Interviewer: What chemical problem does this site on the tail protein pose for a minibinder?

Designer: It combines an alanine-rich helix, which offers few side chains to grip, with loops that mix exposed backbone, charges and hydrophobic groups. A binder has to cover the nonpolar surface without stranding the polar atoms. The structures and binding verdicts here all come from calculation, not experiment.

Interviewer: The target sequence is MHYEMALKCKAAVAKFAAENGLRVAGDNVDFIPPRGGETYLKASYVEADSRSVDLSRKCRVYLAMVQIDVIFKPGIGTDRARLIAQNVAKYFPEGKILGDDKINLYVSEWAEVHGVQKAQTGWFFPVRFTVRCEQMEASGYALT

The 84-residue starting binder is NKKLLKVFKKLFKLVEKDDKAYILVDNIYFVLEDIIEYEDGHSNSGIDVAIEVVEDMVEIYDGLDPKFEKEIDKLIKLLKSLKQ

Modelled complex:
Amino acid sequence: MHYEMALKCKAAVAKFAAENGLRVAGDNVDFIPPRGGETYLKASYVEADSRSVDLSRKCRVYLAMVQIDVIFKPGIGTDRARLIAQNVAKYFPEGKILGDDKINLYVSEWAEVHGVQKAQTGWFFPVRFTVRCEQMEASGYALT
Amino acid sequence: NKKLLKVFKKLFKLVEKDDKAYILVDNIYFVLEDIIEYEDGHSNSGIDVAIEVVEDMVEIYDGLDPKFEKEIDKLIKLLKSLKQ
Repeated sequence: MHYEMALKCKAAVAKFAAENGLRVAGDNVDFIPPRGGETYLKASYVEADSRSVDLSRKCRVYLAMVQIDVIFKPGIGTDRARLIAQNVAKYFPEGKILGDDKINLYVSEWAEVHGVQKAQTGWFFPVRFTVRCEQMEASGYALT
Repeated sequence: NKKLLKVFKKLFKLVEKDDKAYILVDNIYFVLEDIIEYEDGHSNSGIDVAIEVVEDMVEIYDGLDPKFEKEIDKLIKLLKSLKQ
């Protein structure tokens, strides 16, 4: 389930980024950095420790944490980067459906913009939220 | 997957002069990077999600060139070929 969940989360981040003219860095460190010191996003997907859901043993719950870093160069405009981070957080409100008819995936804890962090490659605002996928067991059914 | 890499190399060439289209292709590449990197181990449901993402993201950019649309169709066809 985490494979499909991660793909859906990446799709939502990529859609936000495309609509706002932003590039997204994934786990591939070899991708070409954004041009001219532009602000860009980095997305990380981390499986949370698995939790058993005791709802009649008919529902499986998958949890993950998504972190979106708004990366910018110091001196270019901290206020613009902070606004982008706020807009990222607004894009992922609690209850936002990230799934479809087959995958019941949604934002389970609202996104929070954390304080600016300083790294060698640039400064960034971390935006972090939790996603939850609920999968109903199809016990006793024939074929789907 | 070397065939997928070839398609993305051509997509990046087709959009190199259009910043909006370049960002779109780059974001599609970001979503698909794990599928592109590995030859196997993909679920059918994961491939279906990937195809839906390509289709949805392409609709964000209006006024696509027929050559670009042809390459996107090739991308979708390659993704479908990964299903078991």

Each step changes the binder and is compared with the reference, the best design so far. What about D26N in helix 2, with V54T and Y61F?

Designer: Asp26 forms a salt bridge with target Arg23, while Val54 and Tyr61 have no lasting contact. The step is predicted to be helpful, and all three changes enter the reference. Asn26 still lies against Arg23 and now hydrogen-bonds to the target's Val24 backbone. An amide can donate a bond where a carboxylate cannot, which may contribute, though its effect isn't isolated.

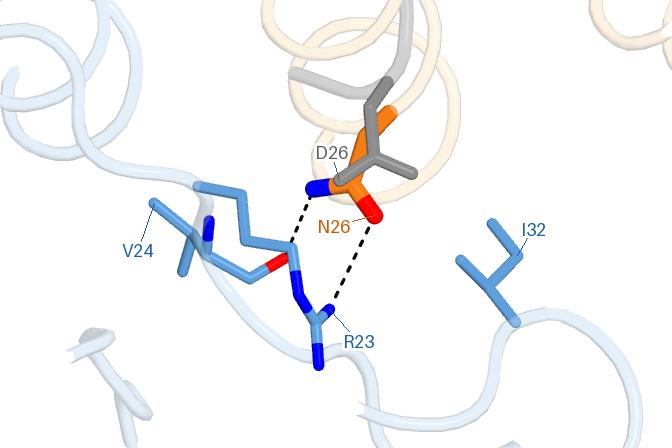
D26N beside target Arg23, Val24 and Ile32, with the old side chain gray, the new one orange and target residues blue. Dashes in these pictures mark polar contacts in a single prediction; some don't hold up in repeat predictions, and the text doesn't count them.

Interviewer: And F30M with V49Y?

Designer: Phe30, in helix 2, rests on target Lys10, Val24 and Ala43. Val49, in helix 3, meets target Leu7 and Lys8. The pair is predicted to be harmful. Met30 reaches the target's Gly26 but loses Ala43, while Tyr49 adds Glu4. A flexible chain may fill the ring's space poorly, or tyrosine may be too bulky.

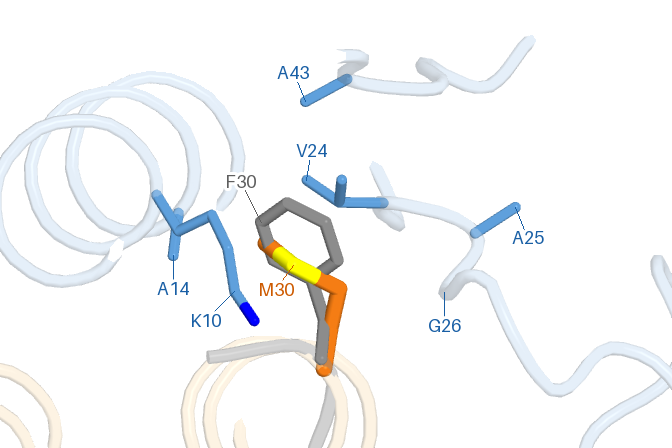
F30M among target Lys10, Ala14, Val24, Ala25, Gly26 and Ala43.

Interviewer: How do Y22E and N26V fare?

Designer: Tyr22, in helix 2, leans on target Arg35, and Asn26 has its backbone bond. The prediction is harmless, with no real gain, so the reference stays. Glu22 and the binder's Asp19 both pair with target Arg23, while Val26 touches it but loses the hydrogen bond. The new salt bridges may offset that loss.

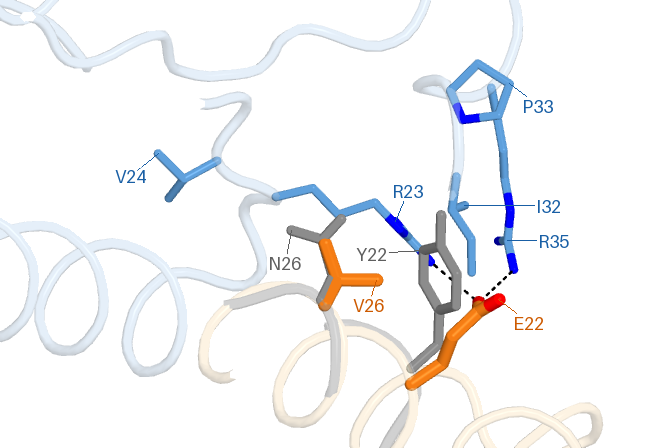
N26V and Y22E with target Arg23, Val24, Ile32, Pro33 and Arg35.

Interviewer: What about I23V and E33K, both in helix 2?

Designer: Ile23 covers target Gly21, Leu22 and Arg23. Glu33 bonds to the backbone of target Asp27 and Asn28, despite sitting near Asp27's negative charge. Together the changes are predicted to be harmful. Lys33 gains a salt bridge to Asp27 but gives up the backbone bonds, and Val23 keeps only Gly21. Matching the charge apparently doesn't repay those losses.

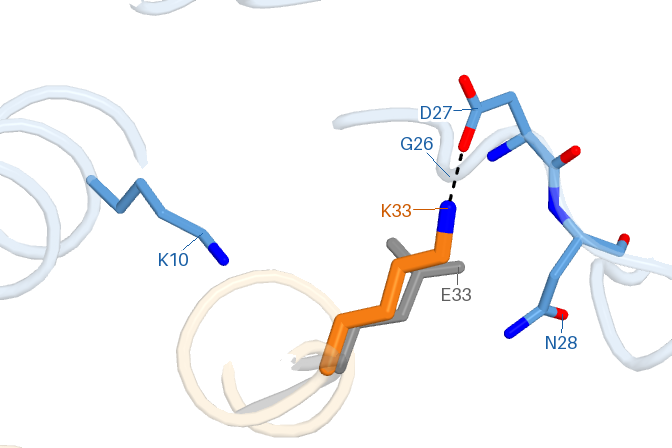
E33K near target Lys10, Gly26, Asp27 and Asn28.

Interviewer: Suppose Y22E comes with N26M?

Designer: Again Tyr22 starts on target Arg35, and Asn26 on Arg23 and Val24. This version is predicted to be harmful. Glu22 pairs with Arg23 and Met26 reaches target Phe31, but the binder's Phe30 loses its backbone bond to target Lys10. Only position 26 differs from the valine version, so methionine suits this background less, perhaps because its length shifts the helix.

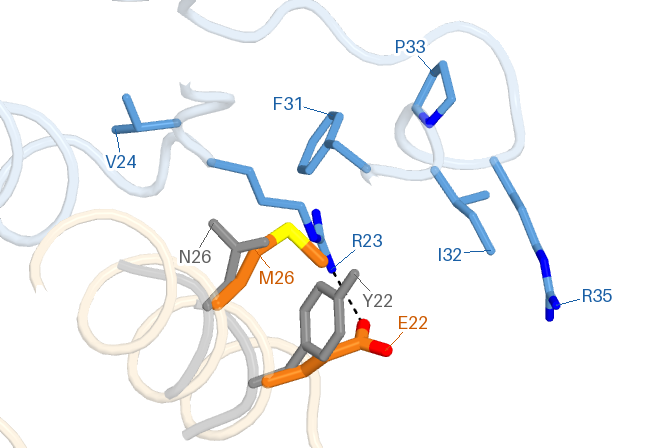
N26M and Y22E with target Arg23, Val24, Phe31, Ile32, Pro33 and Arg35.

Interviewer: In helix 3, what do S45N and M57L do?

Designer: Ser45 hydrogen-bonds to target Glu4, and Met57 lies over target Ala14 and Lys15. The step is predicted to be neutral and isn't kept. Leu57 covers the same residues, while Asn45 merely grazes Glu4 and Lys102. Leucine seems an adequate substitute, and the serine's bond may be dispensable.

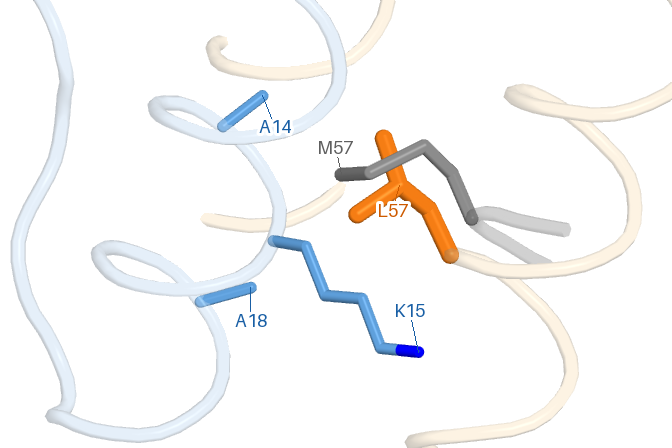
M57L beside target Ala14, Lys15 and Ala18.

Interviewer: And I23V with N26P?

Designer: Ile23 covers the target loop from Gly21 to Arg23, and Asn26 bonds to the adjoining Val24. The predicted effect is severely harmful. No reliable bound arrangement emerges, so new contacts can't be described. Proline lacks a backbone NH and may disrupt helix 2, although the valine could contribute.

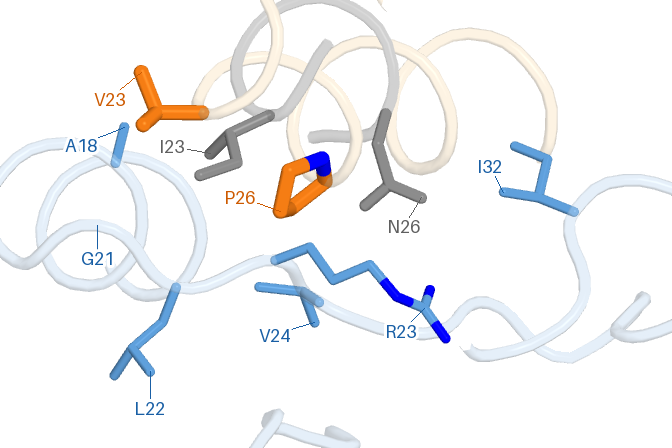
N26P and I23V, overlaid on the earlier design's pose, with target Ala18, Gly21, Leu22, Arg23, Val24 and Ile32.

Interviewer: What about S45R with K77S?

Designer: Ser45 has its bond to target Glu4, and Lys77, in helix 4, doesn't engage the target. These are predicted to be harmless, leaving the reference as it is. Arg45 touches the target's Glu4 and Lys102 and forms a salt bridge with Asp100. Exposed ion pairs compete with water, which may be why it brings no evident gain.

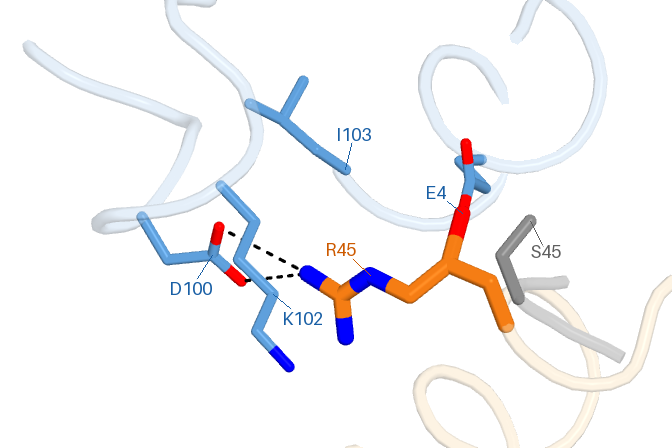
S45R near target Glu4, Asp100, Lys102 and Ile103.

Interviewer: How about D19K and V49I?

Designer: Asp19, in helix 2, pairs with target Arg35, and Val49 sits on target Leu7 and Lys8. This combination is predicted to be helpful and becomes the reference. Lys19 makes no lasting contact, while Ile49 keeps both partners and adds Glu4. An extra carbon may improve the fit, but either change could be responsible.

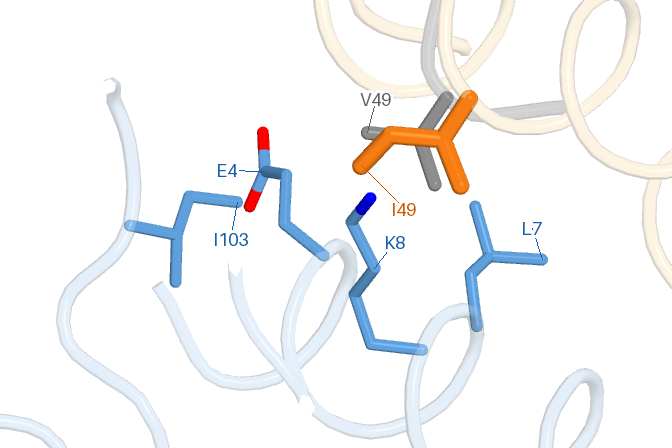
V49I with target Glu4, Leu7, Lys8 and Ile103.

Interviewer: And F12L with E37M?

Designer: Phe12, in helix 1, touches target Ile32, and Glu37, in helix 2, just brushes target Asn28. Helpful is the prediction, so both are carried forward. Leu12 meets the target's Phe31 as well as Ile32, while Met37 stays clear. Leucine may nestle better against that hydrophobic pair, though removing an acid near an acidic loop could also matter.

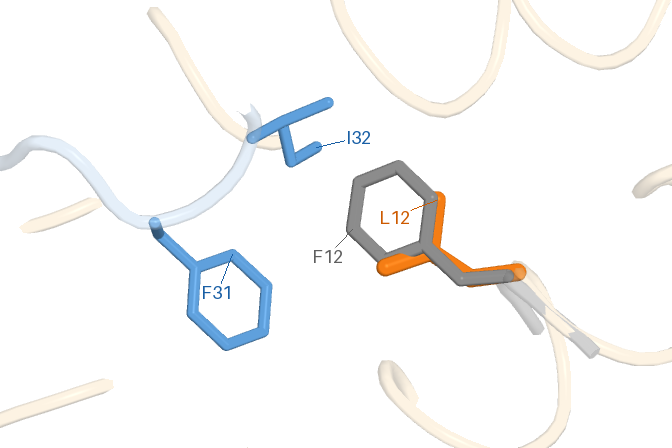
F12L against target Phe31 and Ile32.

Interviewer: What happens with Y22E and I23Y?

Designer: In this reference, Tyr22 spans target Arg23, Ile32 and Arg35, and Ile23 touches target Gly21. The step is predicted to be very harmful. Glu22 keeps only Arg35, through a salt bridge. Tyr23 spreads onto Leu22 and Arg23, but the binder's Asn27 leaves target Ala14. The larger ring may push the helix out of place, compounding the lost coverage at 22.

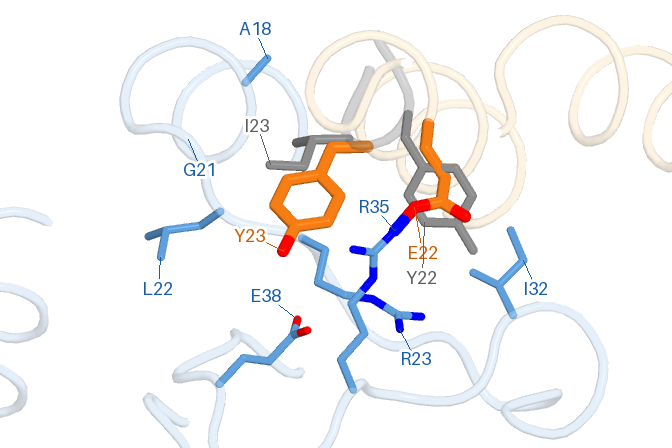
I23Y and Y22E with target Ala18, Gly21, Leu22, Arg23, Ile32, Arg35 and Glu38.

Interviewer: What if Y22E, S45R and M57L come together?

Designer: Tyr22 has that same broad footprint, Ser45 bonds to target Glu4, and Met57 rests on target Ala14. The trio is predicted to be harmful. Glu22 pairs with both target arginines but loses Ile32, and Leu57 adds Lys15. Arg45 pairs with Glu4 and Asp100, yet approaches the target's positive Lys8 and Lys102. Repulsion and lost nonpolar contact may outweigh the salt bridges.

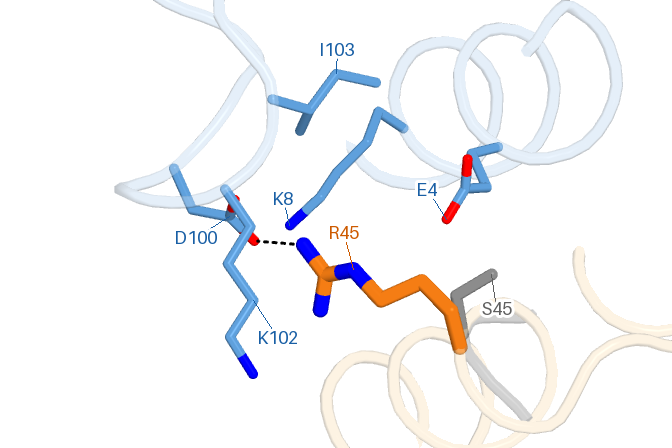
S45R among target Glu4, Lys8, Asp100, Lys102 and Ile103.

Interviewer: And N27A with D40K?

Designer: Asn27, in helix 2, touches target Ala14 and Arg23 and bonds to the backbone of Leu22 and Val24. Asp40 sits in a loop without a target partner. The prediction comes out harmful. Ala27 only skims Ala14 and Val24, and Lys40 finds no partner either. Losing the amide's backbone bonds is the likeliest cause.

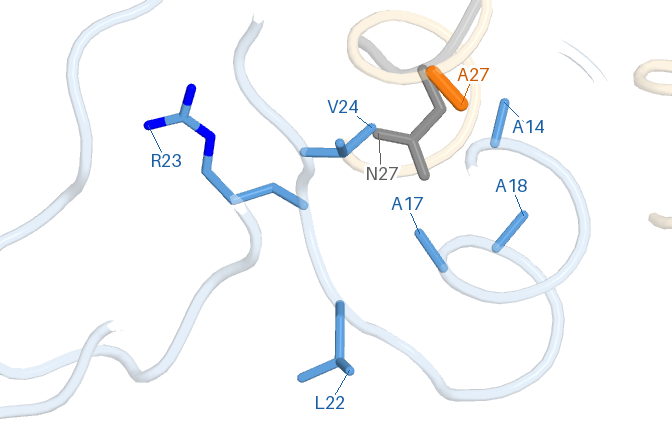
N27A with target Ala14, Ala17, Ala18, Leu22, Arg23 and Val24.

Interviewer: How do F30L and D34S fare?

Designer: Phe30 here contacts target Lys10, Val13, Val24 and Ala43, while Asp34, a helical turn away, has no stable partner. The pair is predicted to be strongly harmful. Leu30 loses Val13, Ala43 and the backbone bond to Lys10. Ser34 grazes target Tyr3, which loses its bond to the binder's His42. Like methionine, leucine gives up Ala43, suggesting the ring's reach matters, though neither change comes alone.

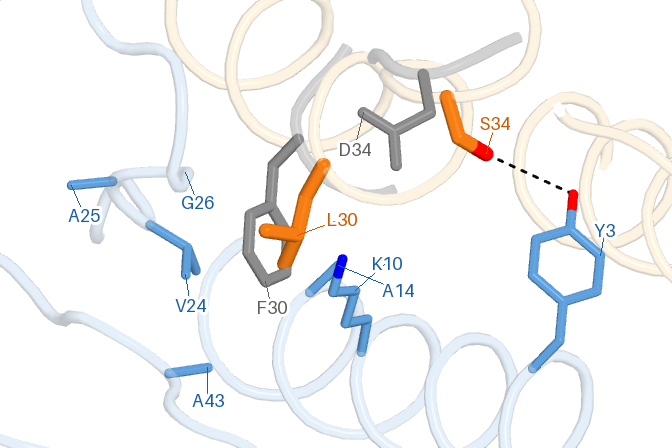
F30L and D34S with target Tyr3, Lys10, Ala14, Val24, Ala25, Gly26 and Ala43.

Interviewer: What about N27Q and H42Y?

Designer: Asn27 holds the target's Leu22 and Val24 backbone, and His42, in a loop, rests on and bonds to target Tyr3. A large harmful effect is predicted. Gln27 keeps the same contacts, whereas Tyr42 loses its bond and scarcely reaches Tyr3. That points toward histidine's importance, but the longer glutamine could add strain that contacts don't reveal.

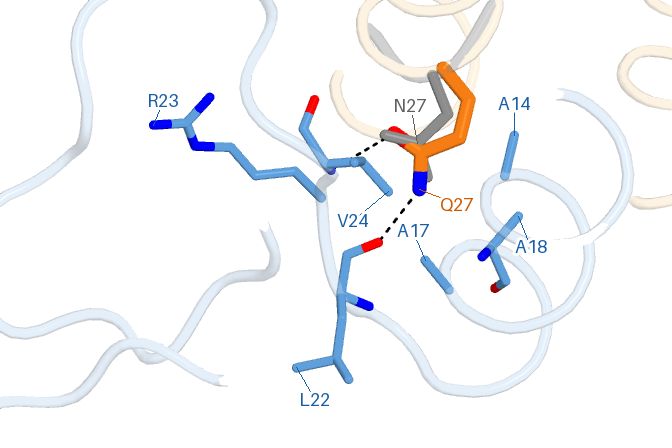
N27Q with target Ala14, Ala17, Ala18, Leu22, Arg23 and Val24.

Interviewer: And Y22E with E33A?

Designer: Tyr22 covers target Arg23, Ile32 and Arg35, and Glu33 now lies against target Gly26. This step is predicted to be harmful. Glu22 pairs with Arg23 and keeps Ile32 but loses Arg35. Ala33 loses contact, and the binder's Leu5 and Lys9 leave target Phe31. A general loosening along the loop may be responsible.

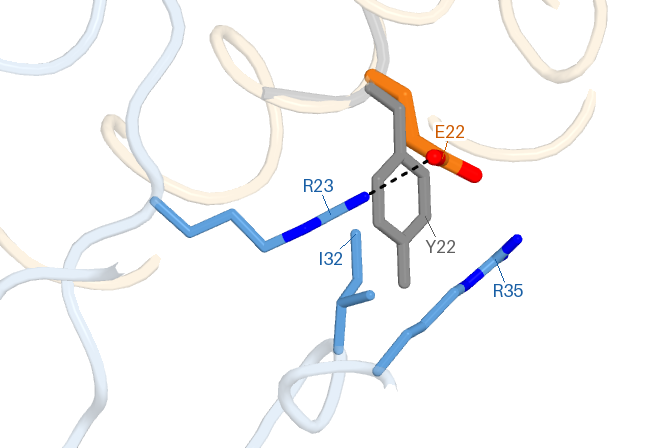
Y22E beside target Arg23, Ile32 and Arg35.

Interviewer: Which design is best overall?

Designer: The one carrying F12L, D19K, D26N, E37M, V49I, V54T and Y61F. It is predicted to bind far better than the start, with a confidently modelled interface.

Its sequence is NKKLLKVFKKLLKLVEKDKKAYILVNNIYFVLEDIIMYEDGHSNSGIDIAIEVTEDMVEIFDGLDPKFEKEIDKLIKLLKSLKQ

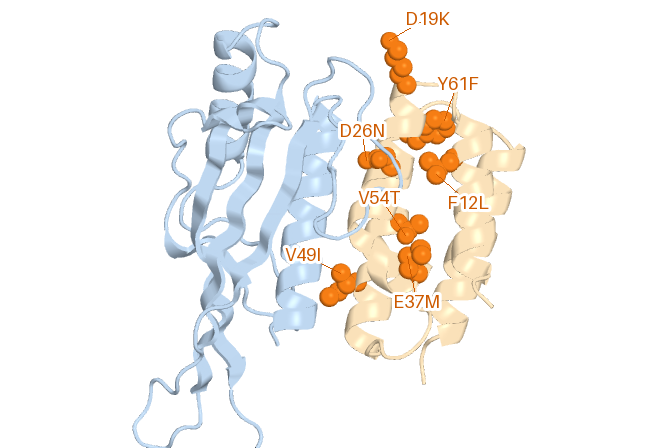
The whole final complex, with the target pale blue, the binder pale orange and side chains that differ from the start as orange spheres.

Interviewer: So what does this target want from a binder?

Designer: The predictions favor an intact helix 2, with phenylalanine at 30 reaching target Val24 and Ala43, and short amides at 26 and 27 bonding to the loop backbone. Around that core they favor tyrosine at 22 across the target's arginines, isoleucine at 23, and glutamate at 33. Moderate aliphatic side chains suit 12, against target Phe31 and Ile32, and 49, against Leu7 and Lys8. Histidine at 42 holds target Tyr3, while 45 and 57 look more tolerant.

The predictions argue against proline in helix 2, bulky rings at 23 or 49, and trading close fit or backbone bonds for exposed salt bridges. Because the changes come in groups, each of these preferences remains an inference.